Fitting a minibinder to a single-stranded DNA-binding protein

A lone tryptophan stands out on this site, sharing a surface of strands and loops with greasy side chains and several lysines. The target is a single-stranded DNA-binding protein from Pedobacter, and the binder has 68 residues in three helices. Every structure and binding effect described here is a computed prediction, not a measurement.

Target sequence: MKNSKNSLQLVGFAGSDPKIFNLESGKRMAKLSIAVNDSYRDSEGKSKTHWFDLIFWNNKMSLVEDIVKKGTKFSIKGSLTTQTFTDKDQKTVTKTAIVVNHLEIVSPEQEEE

Starting binder: QSFLEDMFSVLAKEGFSKKDANEAFELVRDQALAAEAEKDEDERDFKEIAVMHFFLKDAEEIRKRNNQ

Predicted complex (target, then binder):
């Protein structure tokens, strides 16, 4: 899928093994977090790690199932989606997730040489 | 049979109480109904996966707080 209005690419590390959900309708979902380090470093050499939720649906399960494990370095392409609701205190809460449509494993040793 | 039934069935299989599942559903109700009303199959699939993910995530947070 190519969605020029809602497209992103990230490289990072798997925070856990994927969690798999098999629905009674026959649909399948995988959930996985990705840890992404900033390219930018401040004057002290510090960078921030960003955590994003990844989700895989039905035919995209083959992208991650038995391929990605905790600590795997990988690259993804996908689309951003959000949930917004008002809590009981009238505060707006916004959550994000990434629907993945492409995944590639990245070799960690390439940066050492 | 229906997407809403799938949603609650998933939480039941994951061991969530009916109380916590219902509370989580209220946070995604409008999005779940929009997904069911979507006529385009690809758009409906996208909406359903997003709703299912957020439903599970909200339910986990609710159970964590309610076990305090």
């Amino acid at each position: 899928m190519k969605n020029s209005k809602n497209s992103l690419q990230l490289v990072g590390f798997a925070g856990s093994d994927p969690k798999i959900f098999n629905l009674e309708s026959g649909k399948r979902m995988a959930k996985l977090s990705i840890a992404v380090n900033d390219s930018y470093r401040d004057s002290e050499g510090k960078s921030k790690t960003h955590w994003f939720d990844l989700i895989f649906w039905n035919n995209k399960m083959s992208l991650v199932e038995d391929i990605v494990k905790k600590g795997t370095k990988f690259s993804i392409k996908g689309s951003l989606t959000t949930q917004t609701f008002t809590d009981k205190d009238q505060k707006t809460v916004t959550k994000t997730a990434i629907v993945v449509n492409h995944l590639e494993i990245v070799s960690p040793e390439q940066e050492e040489e | 049979q229906s997407f809403l039934e799938d949603m609650f069935s998933v939480l039941a299989k994951e061991g969530f109480s009916k109380k916590d599942a219902n509370e989580a559903f209220e946070l995604v109700r409008d999005q779940a109904l929009a997904a069911e009303a979507e006529k385009d199959e690809d758009e409906r699939d996208f909406k359903e996966i997003a709703v299912m993910h957020f439903f599970l995530k909200d339910a986990e947070e609710i159970r964590k707080r309610n076990n305090q």

At the start, the binder's first helix lies against target residues Phe21 and Leu23 to Ser25, while its third runs across the strands from Trp57 to Lys95.

Round 1. Note on E14P/D45E/K57S: predicted binding goes down, and the binder docks differently. Binder Pro14 loses the contact with target Phe21, and Ser57 loses those with target Asp53 and Lys95. Binder residue 45 leaves target Trp57 for Phe85 and salt bridges with Lys31 and Lys95. Proline may disturb the first helix, but no edit can be singled out.

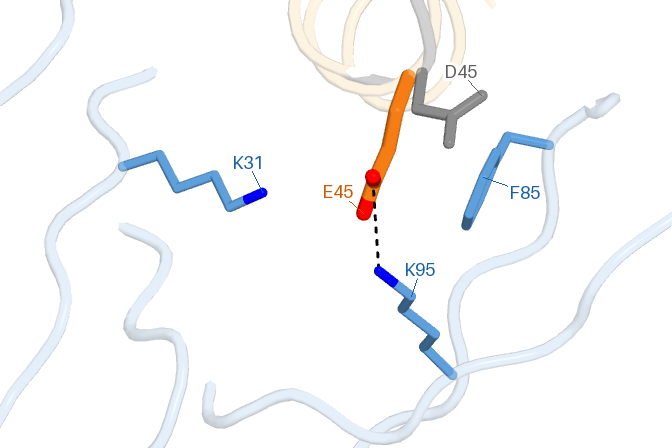
D45E near Lys31, Phe85 and Lys95, with the old binder laid onto the new pose (old side chain gray, new one orange, target residues blue). The close-ups each come from a single predicted structure, whose polar contacts are dashed; a bond that most other predictions lack is treated as absent in the text.

Round 2. In the D45S variant, the binder's modelled hold on the target is essentially unchanged. Asp45 rests against target Trp57, whereas serine hydrogen-bonds to it, apparently an even trade. Asp45 stays.

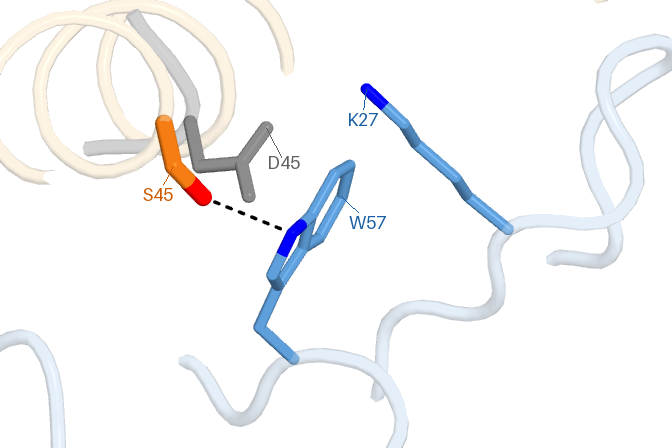
D45S with target Lys27 and Trp57.

Round 3. Consequence of V10K: greatly weakened predicted binding, with no reliable placement of the binder. Val10 sits against target Leu23, and a charged lysine is probably a poor partner for that hydrocarbon surface.

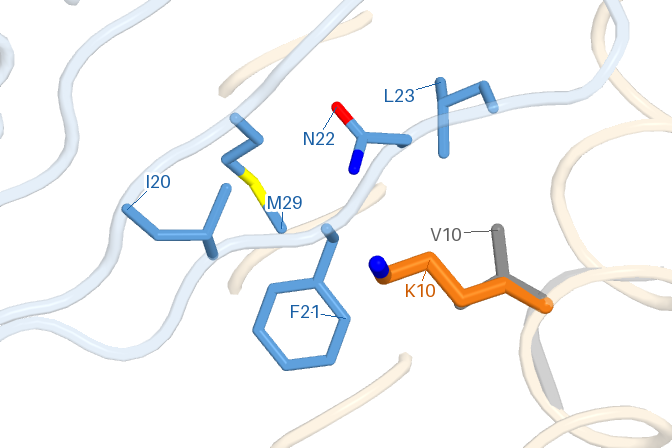
V10K laid onto the earlier pose, near target Phe21, Leu23 and Met29.

Round 4. With E41Y, the binder is expected to hold the target far less firmly, and its position becomes uncertain. Binder Glu41, in the third helix, has no lasting contact with the target, so the contacts do not explain this loss.

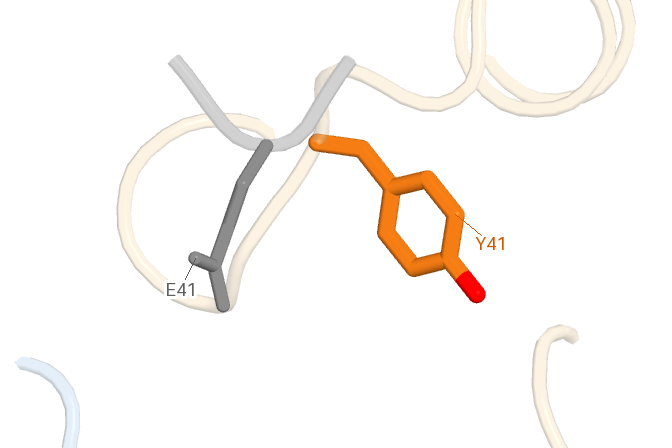
E41Y laid onto the earlier pose, with no target residue close enough to draw.

Round 5. Versus the best design so far, I49A/F54N/E61D is predicted to bind better. In the third helix, Ala49 keeps only target Trp57 and Val99 from isoleucine's broad footprint, and Asn54 keeps only Gln83 from phenylalanine's. Asp61 preserves the salt bridge to target Lys95. Smaller side chains may let the binder settle differently, since its Phe3 now reaches target Trp57. All three edits carry forward and share the credit.

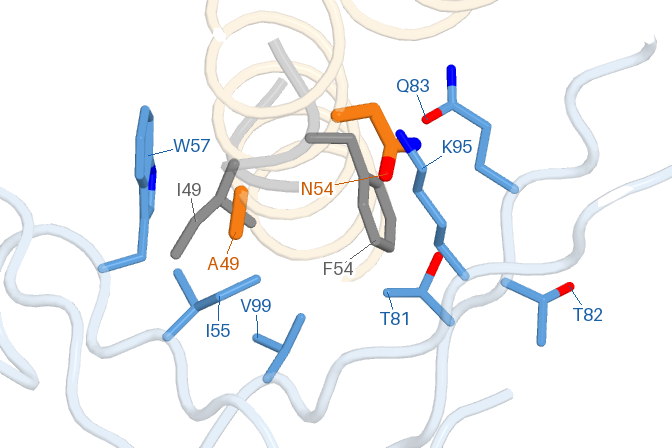
I49A/F54N with target residues including Trp57, Gln83 and Val99.

Round 6. Note on E48L/H53F/L56W: computed binding drops sharply. Binder Phe53 and Trp56 keep their predecessors' target partners, Asp53, Ile55 and Ala97 for the former and Phe21 for the latter. Leu48 still touches target Trp57 but cannot form the salt bridge to Lys27, and binder Lys57 loses its own to target Asp53. Those lost charge pairs may outweigh any benefit from more hydrophobic side chains.

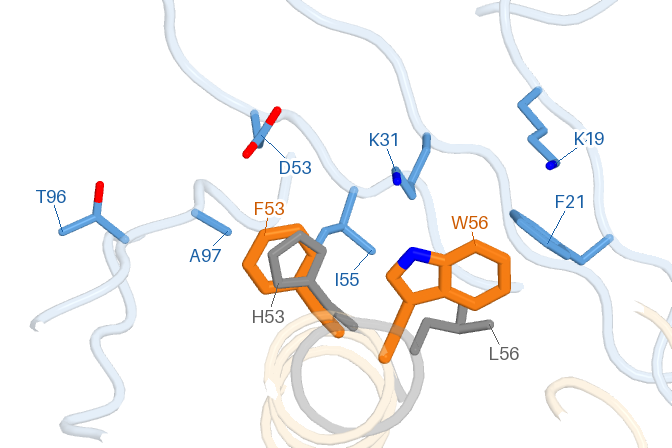
H53F/L56W with target residues including Phe21, Asp53, Ile55 and Ala97.

Round 7. In the D6F/V10A/E14S variant, the predicted hold is much weaker, and no dependable pose emerges. Phenylalanine cannot reproduce binder Asp6's hydrogen bonds to target Ser25 and the backbone of Glu24 and Ser25. Alanine offers target Phe21 and Leu23 less than Val10 does, and serine lacks the charge that pairs Glu14 with target Lys19. Any of these could loosen the first helix.

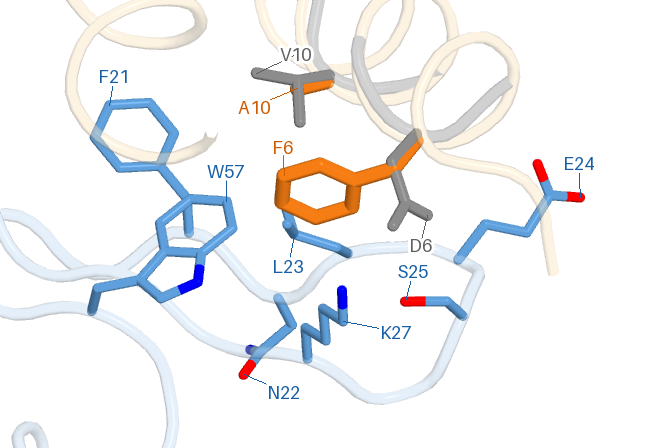
D6F/V10A laid onto the earlier pose, near target Phe21, Leu23, Glu24 and Ser25.

Round 8. Consequence of R63K: predicted binding is roughly preserved. Neither side chain steadily touches the target from this spot late in the third helix, and the charge is the same. Arg63 stays.

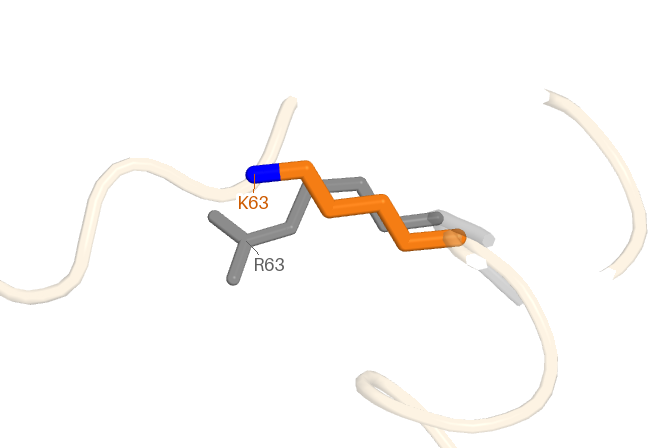
R63K, with no target residue near enough to appear.

Round 9. With D45N/F46M/E48F, the modelled binder holds the target far less firmly and finds no convincing pose. The edits remove binder Phe46's ring from target Ser79, Thr81 and Val99, along with Glu48's salt bridge to target Lys27. Either seems a likelier cause than D45N, since serine is tolerated at that position.

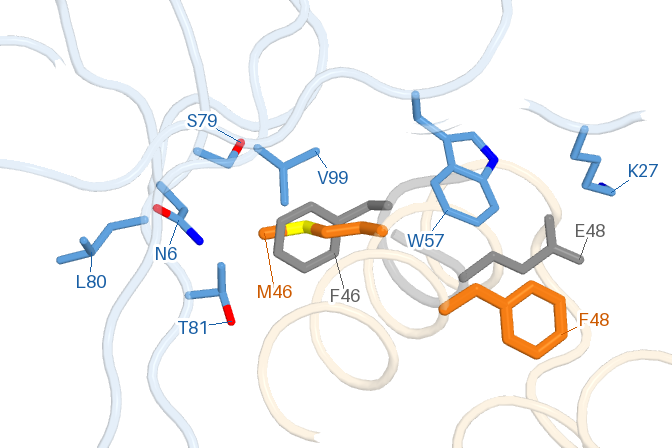
F46M/E48F with target residues including Lys27, Trp57, Thr81 and Val99.

Round 10. Versus the best design so far, V10L/H53Y/D58L binds better in the prediction. Binder Leu10 covers target Phe21 and Leu23 with a larger hydrophobic group. Tyr53 keeps histidine's contacts, reaches target Lys31 and hydrogen-bonds to target Asp53, which the phenylalanine side chain of round 6 cannot do. Leu58 trades polar links with target Gln83 and Lys95 for packing against Phe85 and Lys95, and binder Val28 and Asn54 also meet Phe85. The edits carry forward together, their separate contributions unknown.

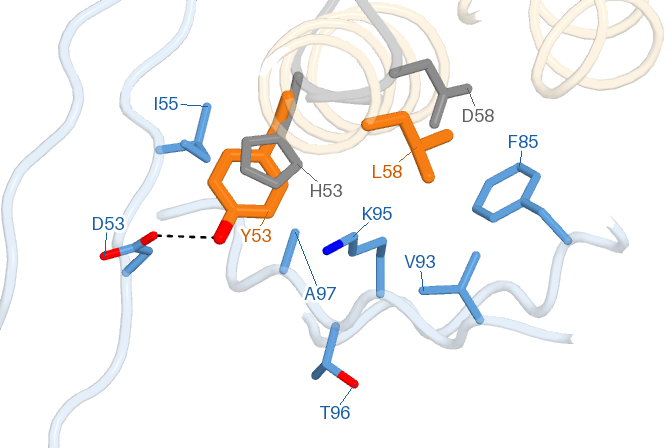
H53Y/D58L with target residues including Asp53, Ile55, Phe85 and Lys95.

Round 11. Note on K57S: predicted binding goes up. Binder Lys57 pairs with target Asp53 but also sits near the positive Lys31. Serine gives up the salt bridge and hydrogen-bonds to target Lys95, and relief from repulsion plausibly tips the balance. The same edit is part of the loss in round 1, so its companions or the different surroundings probably matter there. Ser57 carries forward.

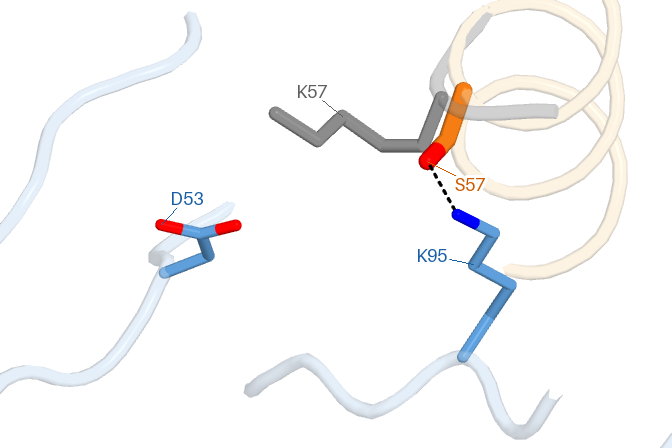
K57S with target Asp53 and Lys95.

Round 12. In the D6E/L10E/M52R variant, the expected hold is far weaker, with the docking unresolved. Charges replace binder Leu10, on target Phe21 and Leu23, and Met52, on target Met29 and Trp57. As in round 3, charge probably suits such greasy patches badly. The longer Glu6 may also miss aspartate's hydrogen bonds.

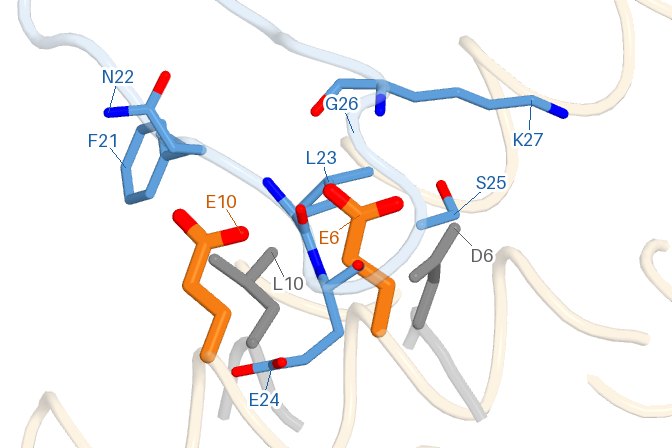
D6E/L10E laid onto the earlier pose, near target Phe21, Leu23, Glu24 and Ser25.

Round 13. Consequence of E14I/F46W/A49W: severely weakened binding in the model, and no trustworthy pose. Isoleucine cannot keep binder Glu14's salt bridge to target Lys19. Binder Phe46 and Ala49 both already touch target Val99, so tryptophans on these neighboring helical turns may simply lack room.

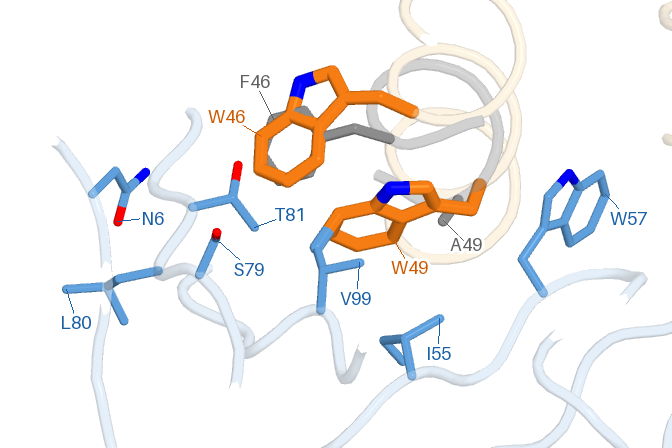
F46W/A49W with target residues including Trp57, Thr81 and Val99.

Round 14. With K13V/A49L/L58Y, the binder is predicted to grip much less firmly. Val13 loses lysine's salt bridge to target Glu24 and its hydrogen bond to the Asn22 backbone, while Tyr58 keeps target Phe85 but loses Lys95. Leu49 adds target Met29 and Ile55, yet binder Phe3 and Asp45 come off target Trp57. Bulk at 49 may push these neighbors away, consistent with round 5, though it is not tested alone.

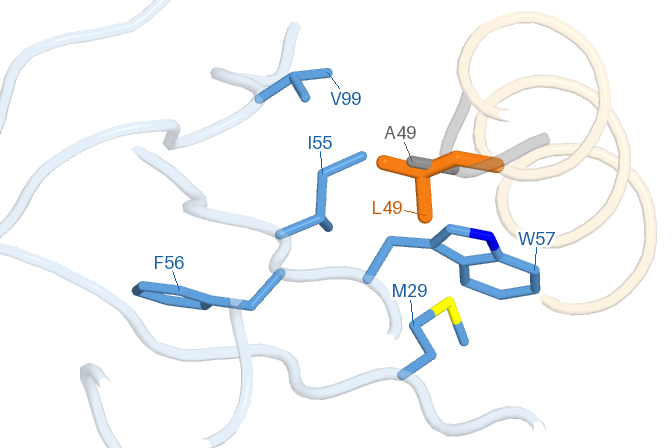
A49L with target Met29, Ile55, Phe56, Trp57 and Val99.

Round 15. Versus the best design so far, A50G is computed to bind about equally well. Binder Ala50 rests on target Thr81, which glycine only grazes, so that methyl contact seems to add little. Ala50 stays.

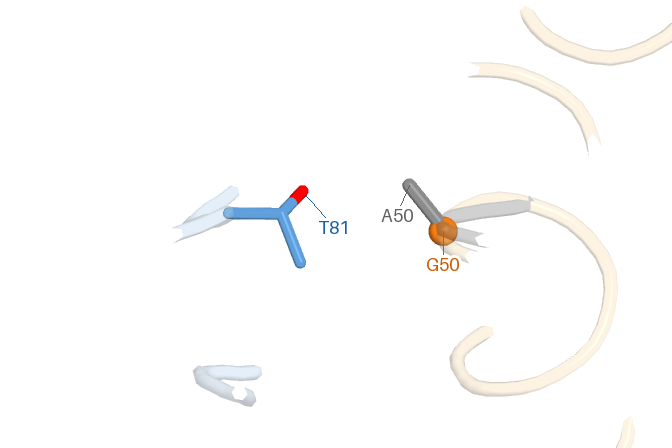
A50G with target Thr81.

Round 16. Note on Q1L/D42N/D61S: predicted binding stays about where it is. At the binder's tip, Leu1 picks up target Glu24 and Ser25, while Asn42 loses a faint touch on target Met1. Ser61 replaces the salt bridge to target Lys95 with a hydrogen bond, and binder Glu60 pairs with target Lys31. These changes may be minor or may cancel, and none is kept.

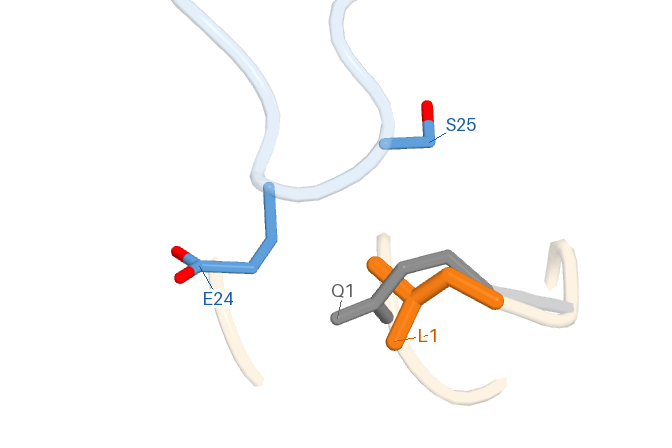
Q1L with target Glu24 and Ser25.

Round 17. In the E23D variant, the modelled hold is much the same. Either acid reaches from the binder's second helix to form a salt bridge with target Lys88, so length seems unimportant here. Glu23 stays.

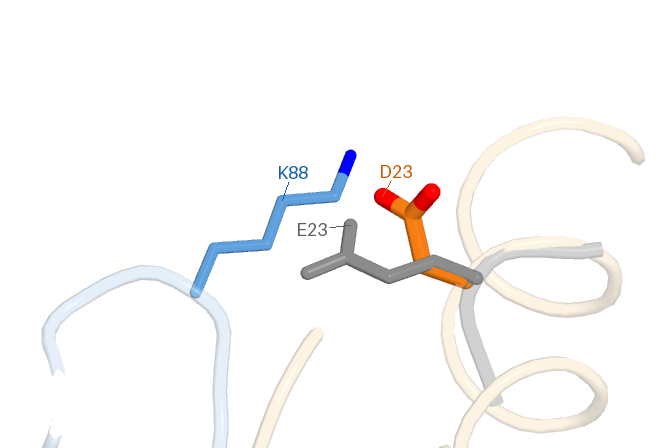
E23D with target Lys88.

The best design overall comes from round 11 and carries V10L/I49A/H53Y/F54N/K57S/D58L/E61D. It is predicted to bind far better than the start, with a confidently modelled interface.

Final binder: QSFLEDMFSLLAKEGFSKKDANEAFELVRDQALAAEAEKDEDERDFKEAAVMYNFLSLAEDIRKRNNQ

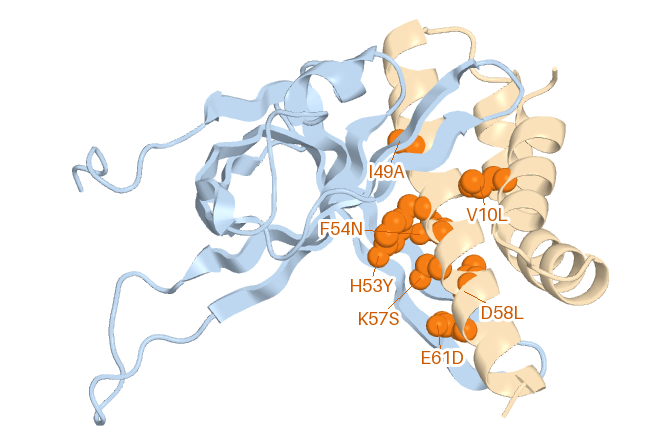
The final complex, with the target pale blue, the binder pale orange and side chains that differ from the start as orange spheres.

What does this target want? On the binder's first helix, the predictions favor a hydrophobic residue such as Leu10 over target Phe21 and Leu23. Around it, Asp6 hydrogen-bonds to the target's Glu24–Ser25 loop, Lys13 pairs with target Glu24, and Glu14 with target Lys19.

On the third helix, they favor Phe46 against target Thr81 and Val99, a small Ala49 and a hydrophobic Met52 by target Trp57, and an acidic Glu48 for target Lys27. Further along, they favor Tyr53 hydrogen-bonding to target Asp53, a small polar Ser57 beside target Lys95, and Leu58 on target Phe85. Most of these preferences come from grouped edits, so they remain inferences.

The predictions argue against charge at binder position 10, added bulk at 46 and 49, and a positive side chain at 57 near target Lys31. They also caution against treating positions away from the target as free, since a single tyrosine at binder position 41 is enough to unsettle the modelled complex.